The target was the UPF0301 protein Cpar_0662 from Chlorobaculum parvum.

Target sequence: MDNEFEMLKAGKLLIASANLLESNFKRTVLLMCEHNDEGSIGFILNKPMEFKVCEAISGFDEIDEPLHMGGPVQVDTVHFLHTRGDVIDDAQEVLPGLFWGGDKEQLSYLINTGVIRPSEVRFFLGYAGWSAGQLKDEFEEGSWYTADASNEQVFTDEYERMWSRTVRSKGGDYCLVANSPELPGMN

Starting minibinder: MDEELLEYVERKLGEIEPLVKYAKSVNLPDTFFKHAIEFLKRMIDEAKEAIENGEEDLEELLEKYEKKLQEIQEIFKLKKEEKKKQ

Backbone model:
């Protein structure tokens, strides 16, 4: 019996199964940032937007990286992941050396003064959220796989292959899953 | 009907809609507005071309893009008027 849901925790990846065709999540990989009895919060890692951080967020003129679509909930709010919990107050550690949020004014100042490099931060618009029990039901429907996460995966710019590489990294029959066509009926 | 084109056009609308909402509450730089206007005009041109080639399902999405263009242009115009007062 597969119990991937029971192994889920903050710092794991959620990987949309090949059969999940819902437009917000098909072929996505998410980082789970919060998972508890009240629900779950994650960010999509492989949906860069056409707009750059410096264009869309005041105070971050040095960041020439795309803003990411983090998920469909509260799409007018901005979140960030970073590796500088050593200098950013109030950040929540999700993995060793990987942090969610913190003091945005500190982040802006430290990037603008060169203490934090733009490559150490990634910005997300909106988030993916699940209420209590919802994600468990979706696992029972076969909608998600899980995998271990690394900081490299969070900050990579190789978005187009992220899903297939992450699925393939699980080994075994997942290599066949990773070759599945994105649209139904395709060979 | 081209299902890939419809999905693409719908996905791109989903990228711009939250940014238009964000721009109503946060003062964004001129470069954002210039890029957003260019983006919306490009998507409108692509949707119009597809409709001319028989993709009737895109007419509702075209109207949504045109409305978002008008909204962004209005926000940008008001931003420029505030700068003249300073």
């Amino acid at each position: 019996m597969d119990n991937e849901f029971e192994m889920l925790k903050a710092g794991k990846l959620l990987i949309a199964s090949a059969n999940l065709l819902e437009s917000n999540f098909k072929r996505t990989v998410l980082l789970m940032c919060e998972h508890n009895d009240e629900g779950s919060i994650g960010f999509i890692l492989n949906k860069p937007m056409e707009f750059k951080v410096c264009e869309a967020i005041s105070g971050f003129d040095e960041i020439d990286e795309p803003l990411h679509m983090g998920g469909p909930v509260q799409v007018d709010t901005v979140h960030f992941l970073h590796t500088r919990g050593d200098v950013i107050d109030d950040a929540q550690e999700v993995l060793p050396g990987l942090f969610w949020g913190g003091d945005k004014e500190q982040l802006s100042y430290l990037i603008n003064t060169g203490v934090i490099r733009p490559s150490e931060v990634r910005f997300f618009l909106g988030y993916a959220g699940w209420s209590a029990g919802q994600l468990k039901d979706e696992f029972e429907e076969g909608s998600w796989y899980t995998a271990d996460a690394s900081n490299e995966q969070v900050f990579t710019d190789e978005y187009e292959r992220m899903w297939s590489r992450t699925v393939r990294s699980k080994g075994g029959d997942y290599c066949l899953v990773a070759n599945s066509p994105e649209l139904p009926g395709m060979n | 009907m081209d299902e890939e084109l419809l999905e693409y056009v719908e996905r791109k609308l989903g990228e711009i809609e939250p940014l238009v909402k964000y721009a109503k509450s946060v003062n964004l730089p001129d470069t954002f507005f210039k890029h957003a206007i260019e983006f919306l005009k490009r998507m409108i041109d692509e949707a119009k071309e597809a409709i001319e080639n028989g993709e009737e399902d895109l007419e509702e999405l075209l109207e949504k893009y045109e409305k978002k263009l008008q909204e962004i242009q209005e926000i940008f115009k008001l931003k420029k008027e505030e700068k003249k007062k300073q």

All structures and changes in binding described here were computed, and none was checked by experiment.

The first variant carried Glu15Ser in the binder's helix 1. Glu15 lay against target Met49 and hydrogen-bonded to the backbone of target Glu50, close to that residue's negative charge. Computed binding went down sharply, and no reliable bound structure emerged. Serine was probably too short to keep those contacts, which seemed to outweigh any relief from repulsion.

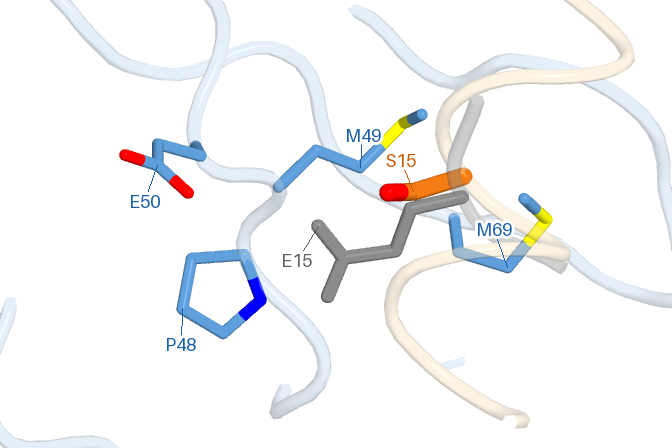
Glu15Ser overlaid on the earlier pose, with the old side chain gray, the new one orange, and target Pro48, Met49, Glu50 and Met69 blue. These views use one predicted model apiece and draw its polar contacts as dashes; the discussion ignores those that don't recur across predictions.

Glu4Met and Leu19Tyr came together, both in helix 1. Glu4 touched target Leu183, while Leu19 sat among target Met49, Phe51 and Leu125. The result was a large predicted loss, with no dependable placement of the binder. Tyrosine may have been too bulky and polar for that hydrophobic patch, but the two effects could not be separated.

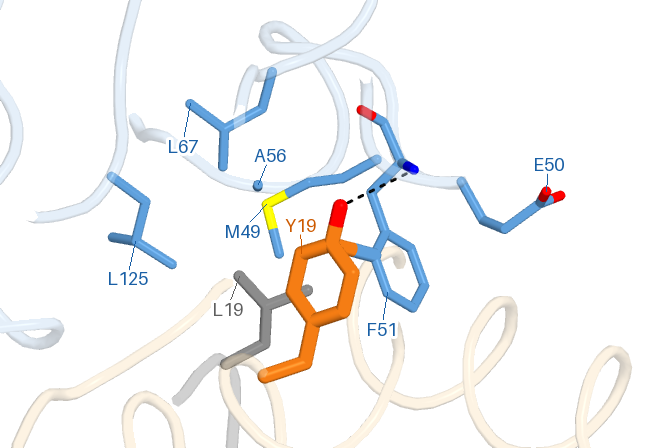
Leu19Tyr among target Met49, Phe51, Leu67 and Leu125.

In helix 2, Thr31Lys replaced a threonine that only grazed target Glu55. Predicted affinity increased greatly, and this variant became the running best. Lys31 lightly touched target Cys54 and Glu55, while binder Tyr22 lost its packing against target Val78. A positive charge near Glu55 plausibly helped, although no salt bridge appeared and such faint contacts did not explain the size of the gain.

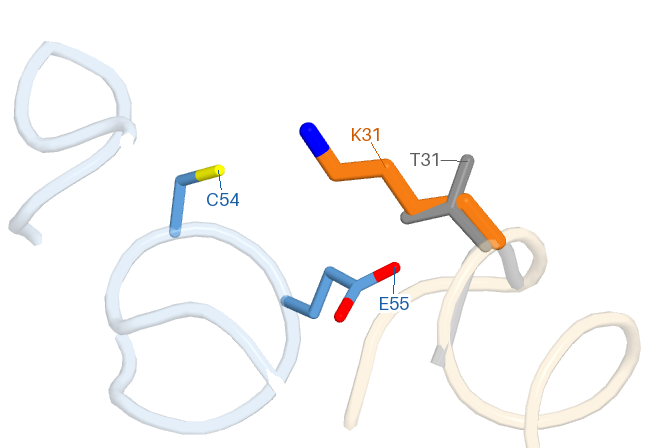
Thr31Lys beside target Cys54 and Glu55.

With Lys31 carried forward, Pro18Lys changed a helix 1 residue resting on target Val75. The mutation was expected to hurt badly, and the binding mode became uncertain. A compact, nonpolar ring presumably suited the valine better than a long, charged side chain did.

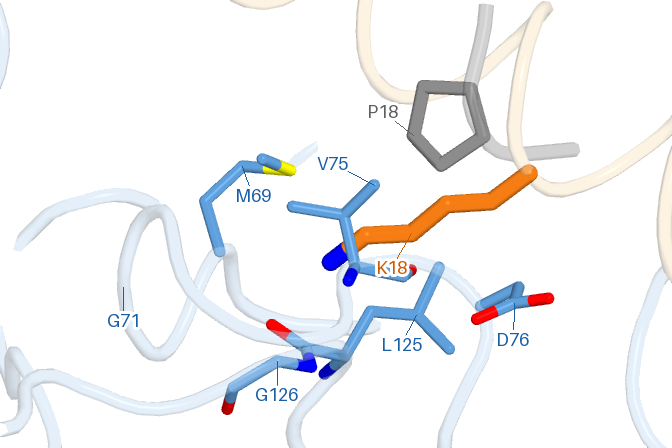
Pro18Lys overlaid on the earlier pose, near target Met69, Val75, Asp76 and Leu125.

Pro29Leu altered the loop between the binder's first two helices, where the proline leaned on target Glu55. Predicted affinity decreased steeply, leaving no trustworthy complex to inspect. Proline restricts the backbone, so replacing it may have loosened a turn that positioned both helices.

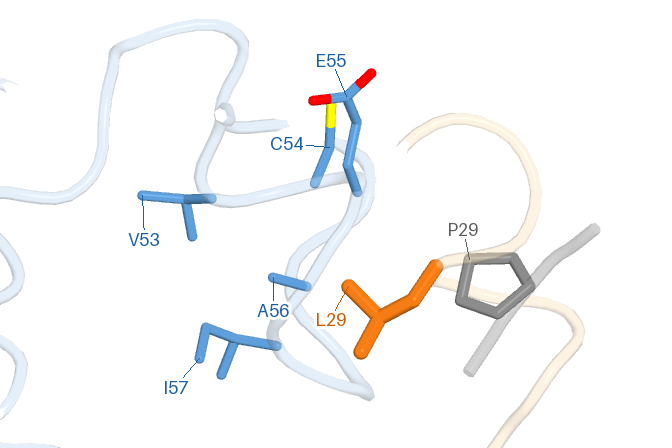
Pro29Leu overlaid on the earlier pose, beside target Cys54, Glu55 and Ala56.

The next variant combined Leu28Ile in the loop with Phe39Tyr in helix 2. Leu28 contacted target Ala56, and Phe39 lay against target Glu50 and Phe51. Computed binding fell far below that of the running best. Tyr39 kept the same partners, but Ile28 only brushed target Ala56 and Ser58. Elsewhere, binder Glu15 lost its Met49 contact and backbone hydrogen bond, and binder Lys21 lost a salt bridge to target Asp76. New packing appeared from binder Tyr22 to target Asp76 and Val78, and from binder Pro29 to target Ile57. This suggested an unfavorable shift across the interface, which either mutation could have caused.

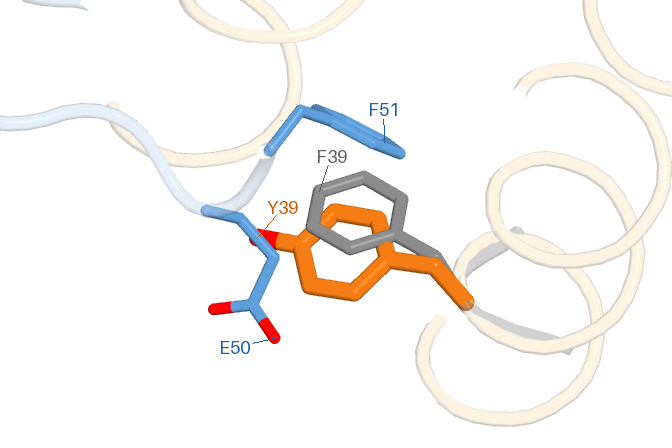
Phe39Tyr beside target Glu50 and Phe51.

Lys12Glu and Tyr22Arg were paired in helix 1. Lys12 formed a salt bridge with target Glu50, whereas Tyr22 skimmed target Ala56, Ile57, Asp76, Val78 and Lys104. A large predicted loss followed, without a credible bound arrangement. The charge reversal likely turned attraction to Glu50 into repulsion, though the arginine may have contributed.

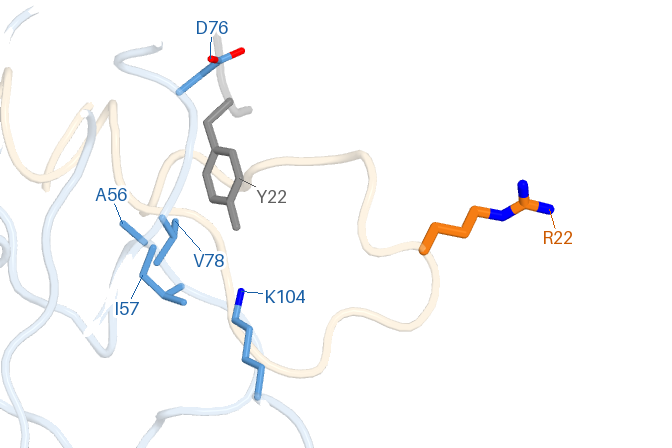
Tyr22Arg overlaid on the earlier pose, near target Ala56, Ile57, Asp76, Val78 and Lys104.

Helix 2 then received Lys31His and Ala36Arg. Lys31 made light contact with target Cys54 and Glu55, and Ala36 sat against target Phe51. Predicted affinity decreased greatly, and the binder could not be placed with confidence. Arginine probably crowded the phenylalanine, but giving up the lysine's charge could also have mattered.

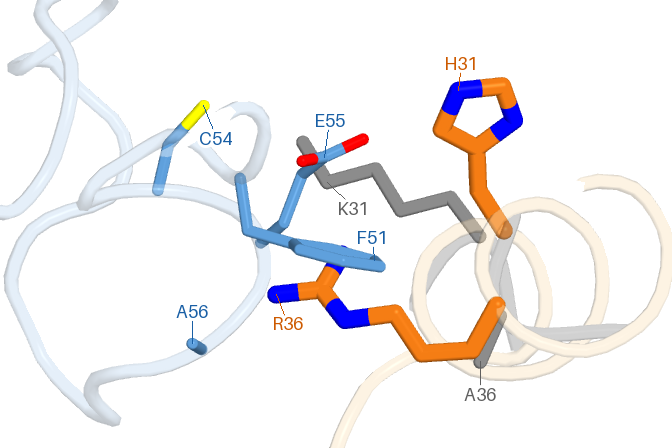
Lys31His and Ala36Arg overlaid on the earlier pose, with target Phe51, Cys54, Glu55 and Ala56.

Pro29Val put a branched side chain in place of the loop proline touching target Glu55. Computed binding went down heavily, and the modelled complex was unreliable. With leucine and valine faring alike, the proline's backbone geometry looked more important than its hydrophobicity.

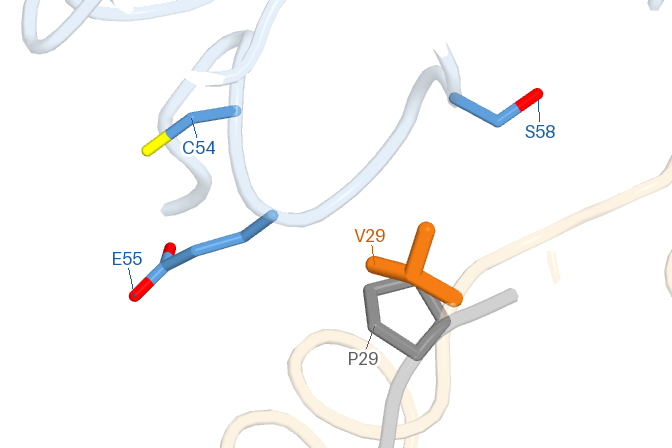
Pro29Val near target Cys54, Glu55 and Ser58.

Phe32Asn and His35Tyr changed two residues one turn apart in helix 2. Both touched target Phe51 and Glu55, and His35 also met target Glu50 and hydrogen-bonded to Glu55. Together the mutations were expected to hurt severely. No convincing pose remained, perhaps because asparagine gave up aromatic packing, tyrosine could not reproduce the hydrogen bond, or both.

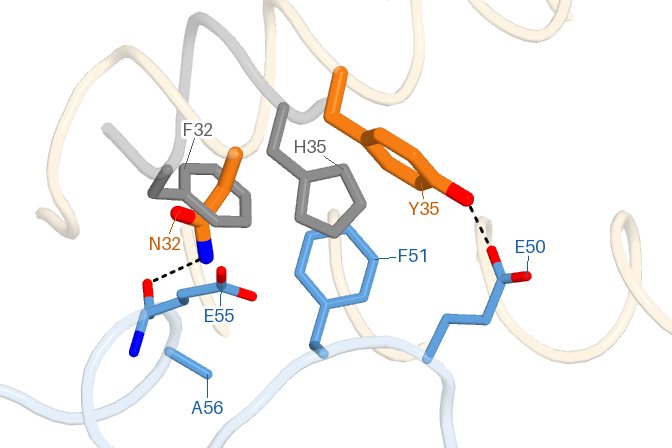
His35Tyr and Phe32Asn with target Glu50, Phe51, Glu55 and Ala56.

His35Gly, on its own, changed the same histidine facing target Glu50, Phe51 and Glu55. The predicted loss was large, and the new contacts could not be established. This pointed to a role for His35 itself, although glycine can destabilize a helix as well as remove contacts.

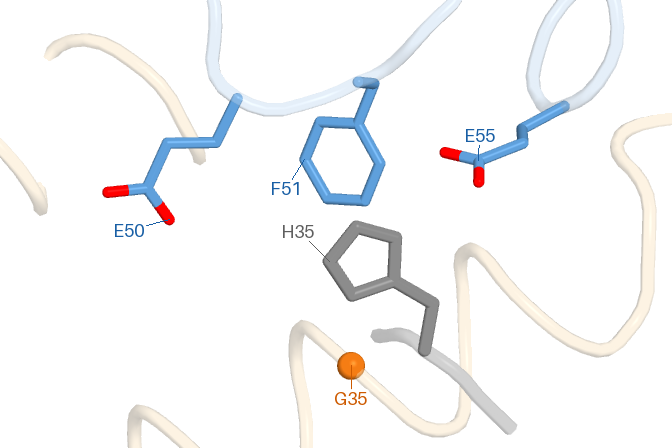
His35Gly beside target Glu50, Phe51 and Glu55.

Tyr22Leu exchanged the helix 1 tyrosine that loosely touched target Ala56, Ile57, Asp76, Val78 and Lys104. Computed binding went up, making this the running best. Leu22 only grazed target Ala56 and Asp76, so the contacts offered little explanation. Leucine favors helices and, unlike the arginine tried earlier, may have provided a compact, uncharged fit.

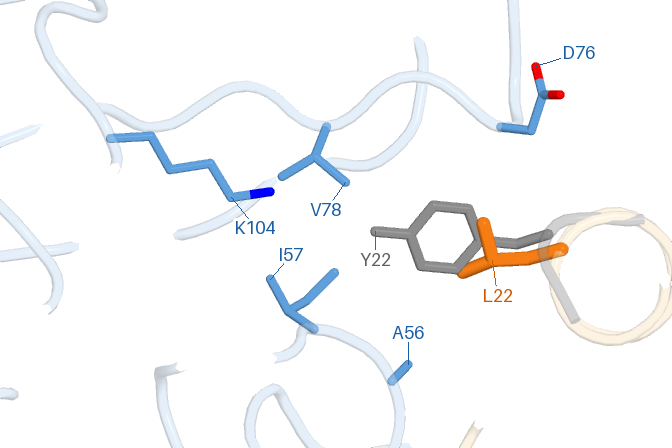
Tyr22Leu near target Ala56, Ile57, Asp76, Val78 and Lys104.

On the binder carrying Leu22 and Lys31, Arg11Gln and Gly14Ile were added to helix 1. Arg11 had no consistent partner, and Gly14 was just within reach of target Met69. The pair gave a predicted gain and joined the running best. Gln11 hydrogen-bonded to the backbone of target Ser23, and Ile14 brushed target Ser23, Asn24 and Met69. The charges of binder Glu15 and target Glu50 were also no longer close. The new bond, reduced repulsion or a steadier helix without glycine could each have helped, and neither mutation was tested alone.

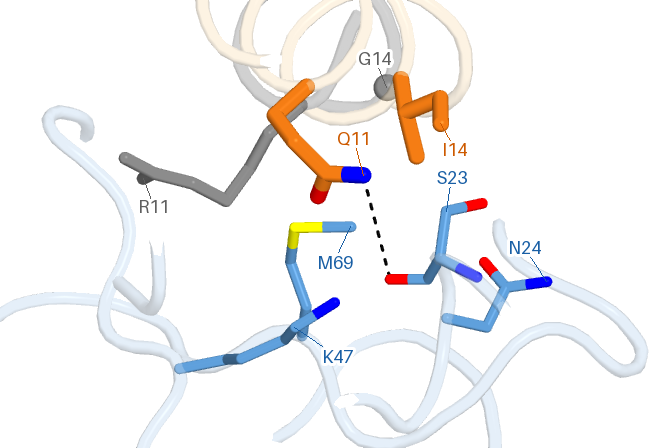
Arg11Gln and Gly14Ile with target Ser23, Asn24, Lys47 and Met69.

Lys21Glu and Phe32Ala involved both helices. Lys21 packed against target Asp76 and formed a salt bridge with it, while Phe32 contacted target Phe51 and Glu55. Predicted affinity decreased sharply, with no well-defined binding mode. Repulsion from Asp76 and a gap beside Phe51 were both plausible causes.

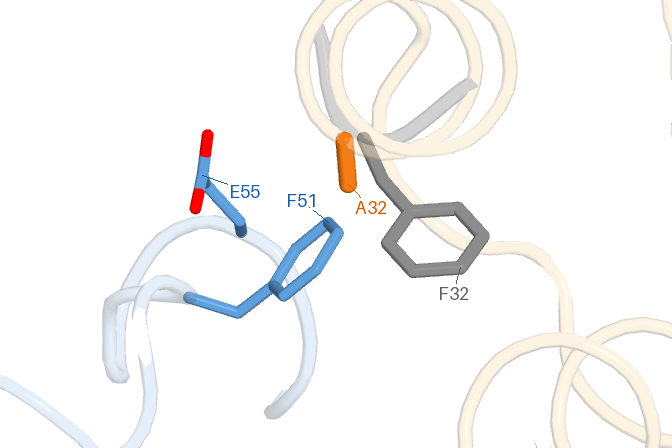
Phe32Ala overlaid on the earlier pose, beside target Phe51 and Glu55.

Ala23His changed a helix 1 residue that had no persistent contact with the target. Computed binding dropped a long way, and the binder's position became uncertain. Interface contacts did not account for this, but the larger ring may have disturbed the binder's own fold.

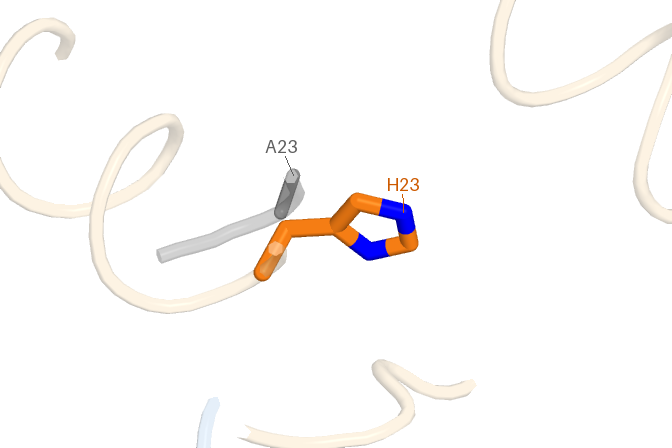
Ala23His, with no target residue near enough to be drawn.

Glu15Arg reversed the charge of the binder residue that touched target Met49 and Met69 and hydrogen-bonded to the backbone of target Glu50. It brought a large predicted loss. Arg15 instead bonded to the backbone of target Pro48 and lay against target Lys47, another positive residue. Binder Glu10 and Ile14 gained contacts with target Ser23, and binder Lys12 packed against Glu50. Meanwhile, binder Lys31 lost its packing on target Cys54, as did Phe32 and His35 on target Glu55. Taken with the serine result, this suggested that glutamate's reach and ability to accept a hydrogen bond mattered, with repulsion from Lys47 an added cost for arginine.

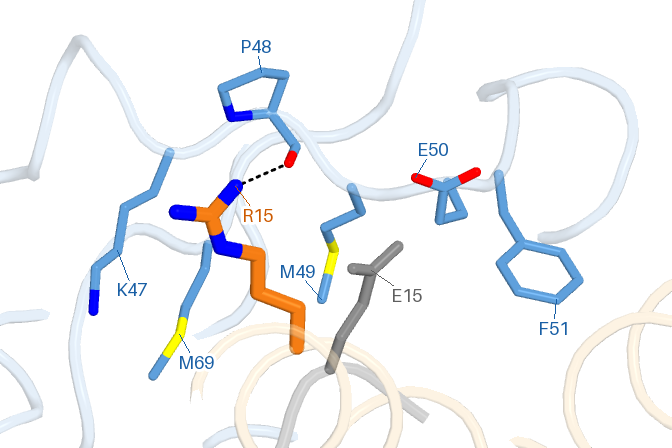
Glu15Arg near target Lys47, Pro48, Met49, Glu50 and Met69.

The best design overall carried Arg11Gln, Gly14Ile, Tyr22Leu and Thr31Lys. Its computed binding was far above that of the start, and its interface was modelled with confidence.

Final sequence: MDEELLEYVEQKLIEIEPLVKLAKSVNLPDKFFKHAIEFLKRMIDEAKEAIENGEEDLEELLEKYEKKLQEIQEIFKLKKEEKKKQ

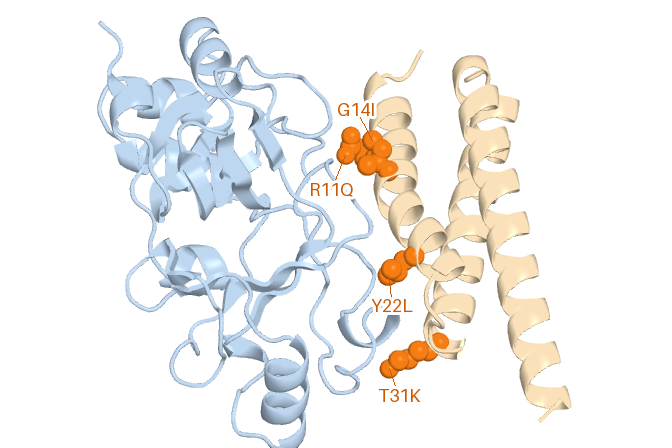
The final complex, with the target pale blue, the binder pale orange and the mutated side chains as orange spheres.

The predictions favored a binder that covered target Met49, Phe51, Val75 and Leu125 with nonpolar side chains, supplied here by Ile16, Pro18, Leu19, Phe32, a small Ala36 and Phe39. Around that core, binder Gln11 and Glu15 hydrogen-bonded to the target backbone, and His35 to target Glu55. Complementary charges lined the edge: binder Lys12 and Arg42 with target Glu50, binder Lys21 with target Asp76, and binder Glu7 with target Lys26.

Single mutations gave the clearest support for glutamate at binder position 15, proline at 18 and 29, leucine at 22, alanine at 23, lysine at 31 and histidine at 35. The paired mutations argued, less directly, against reversing the salt-bridging lysines, enlarging Leu19 or Ala36, and removing the aromatic ring at 32.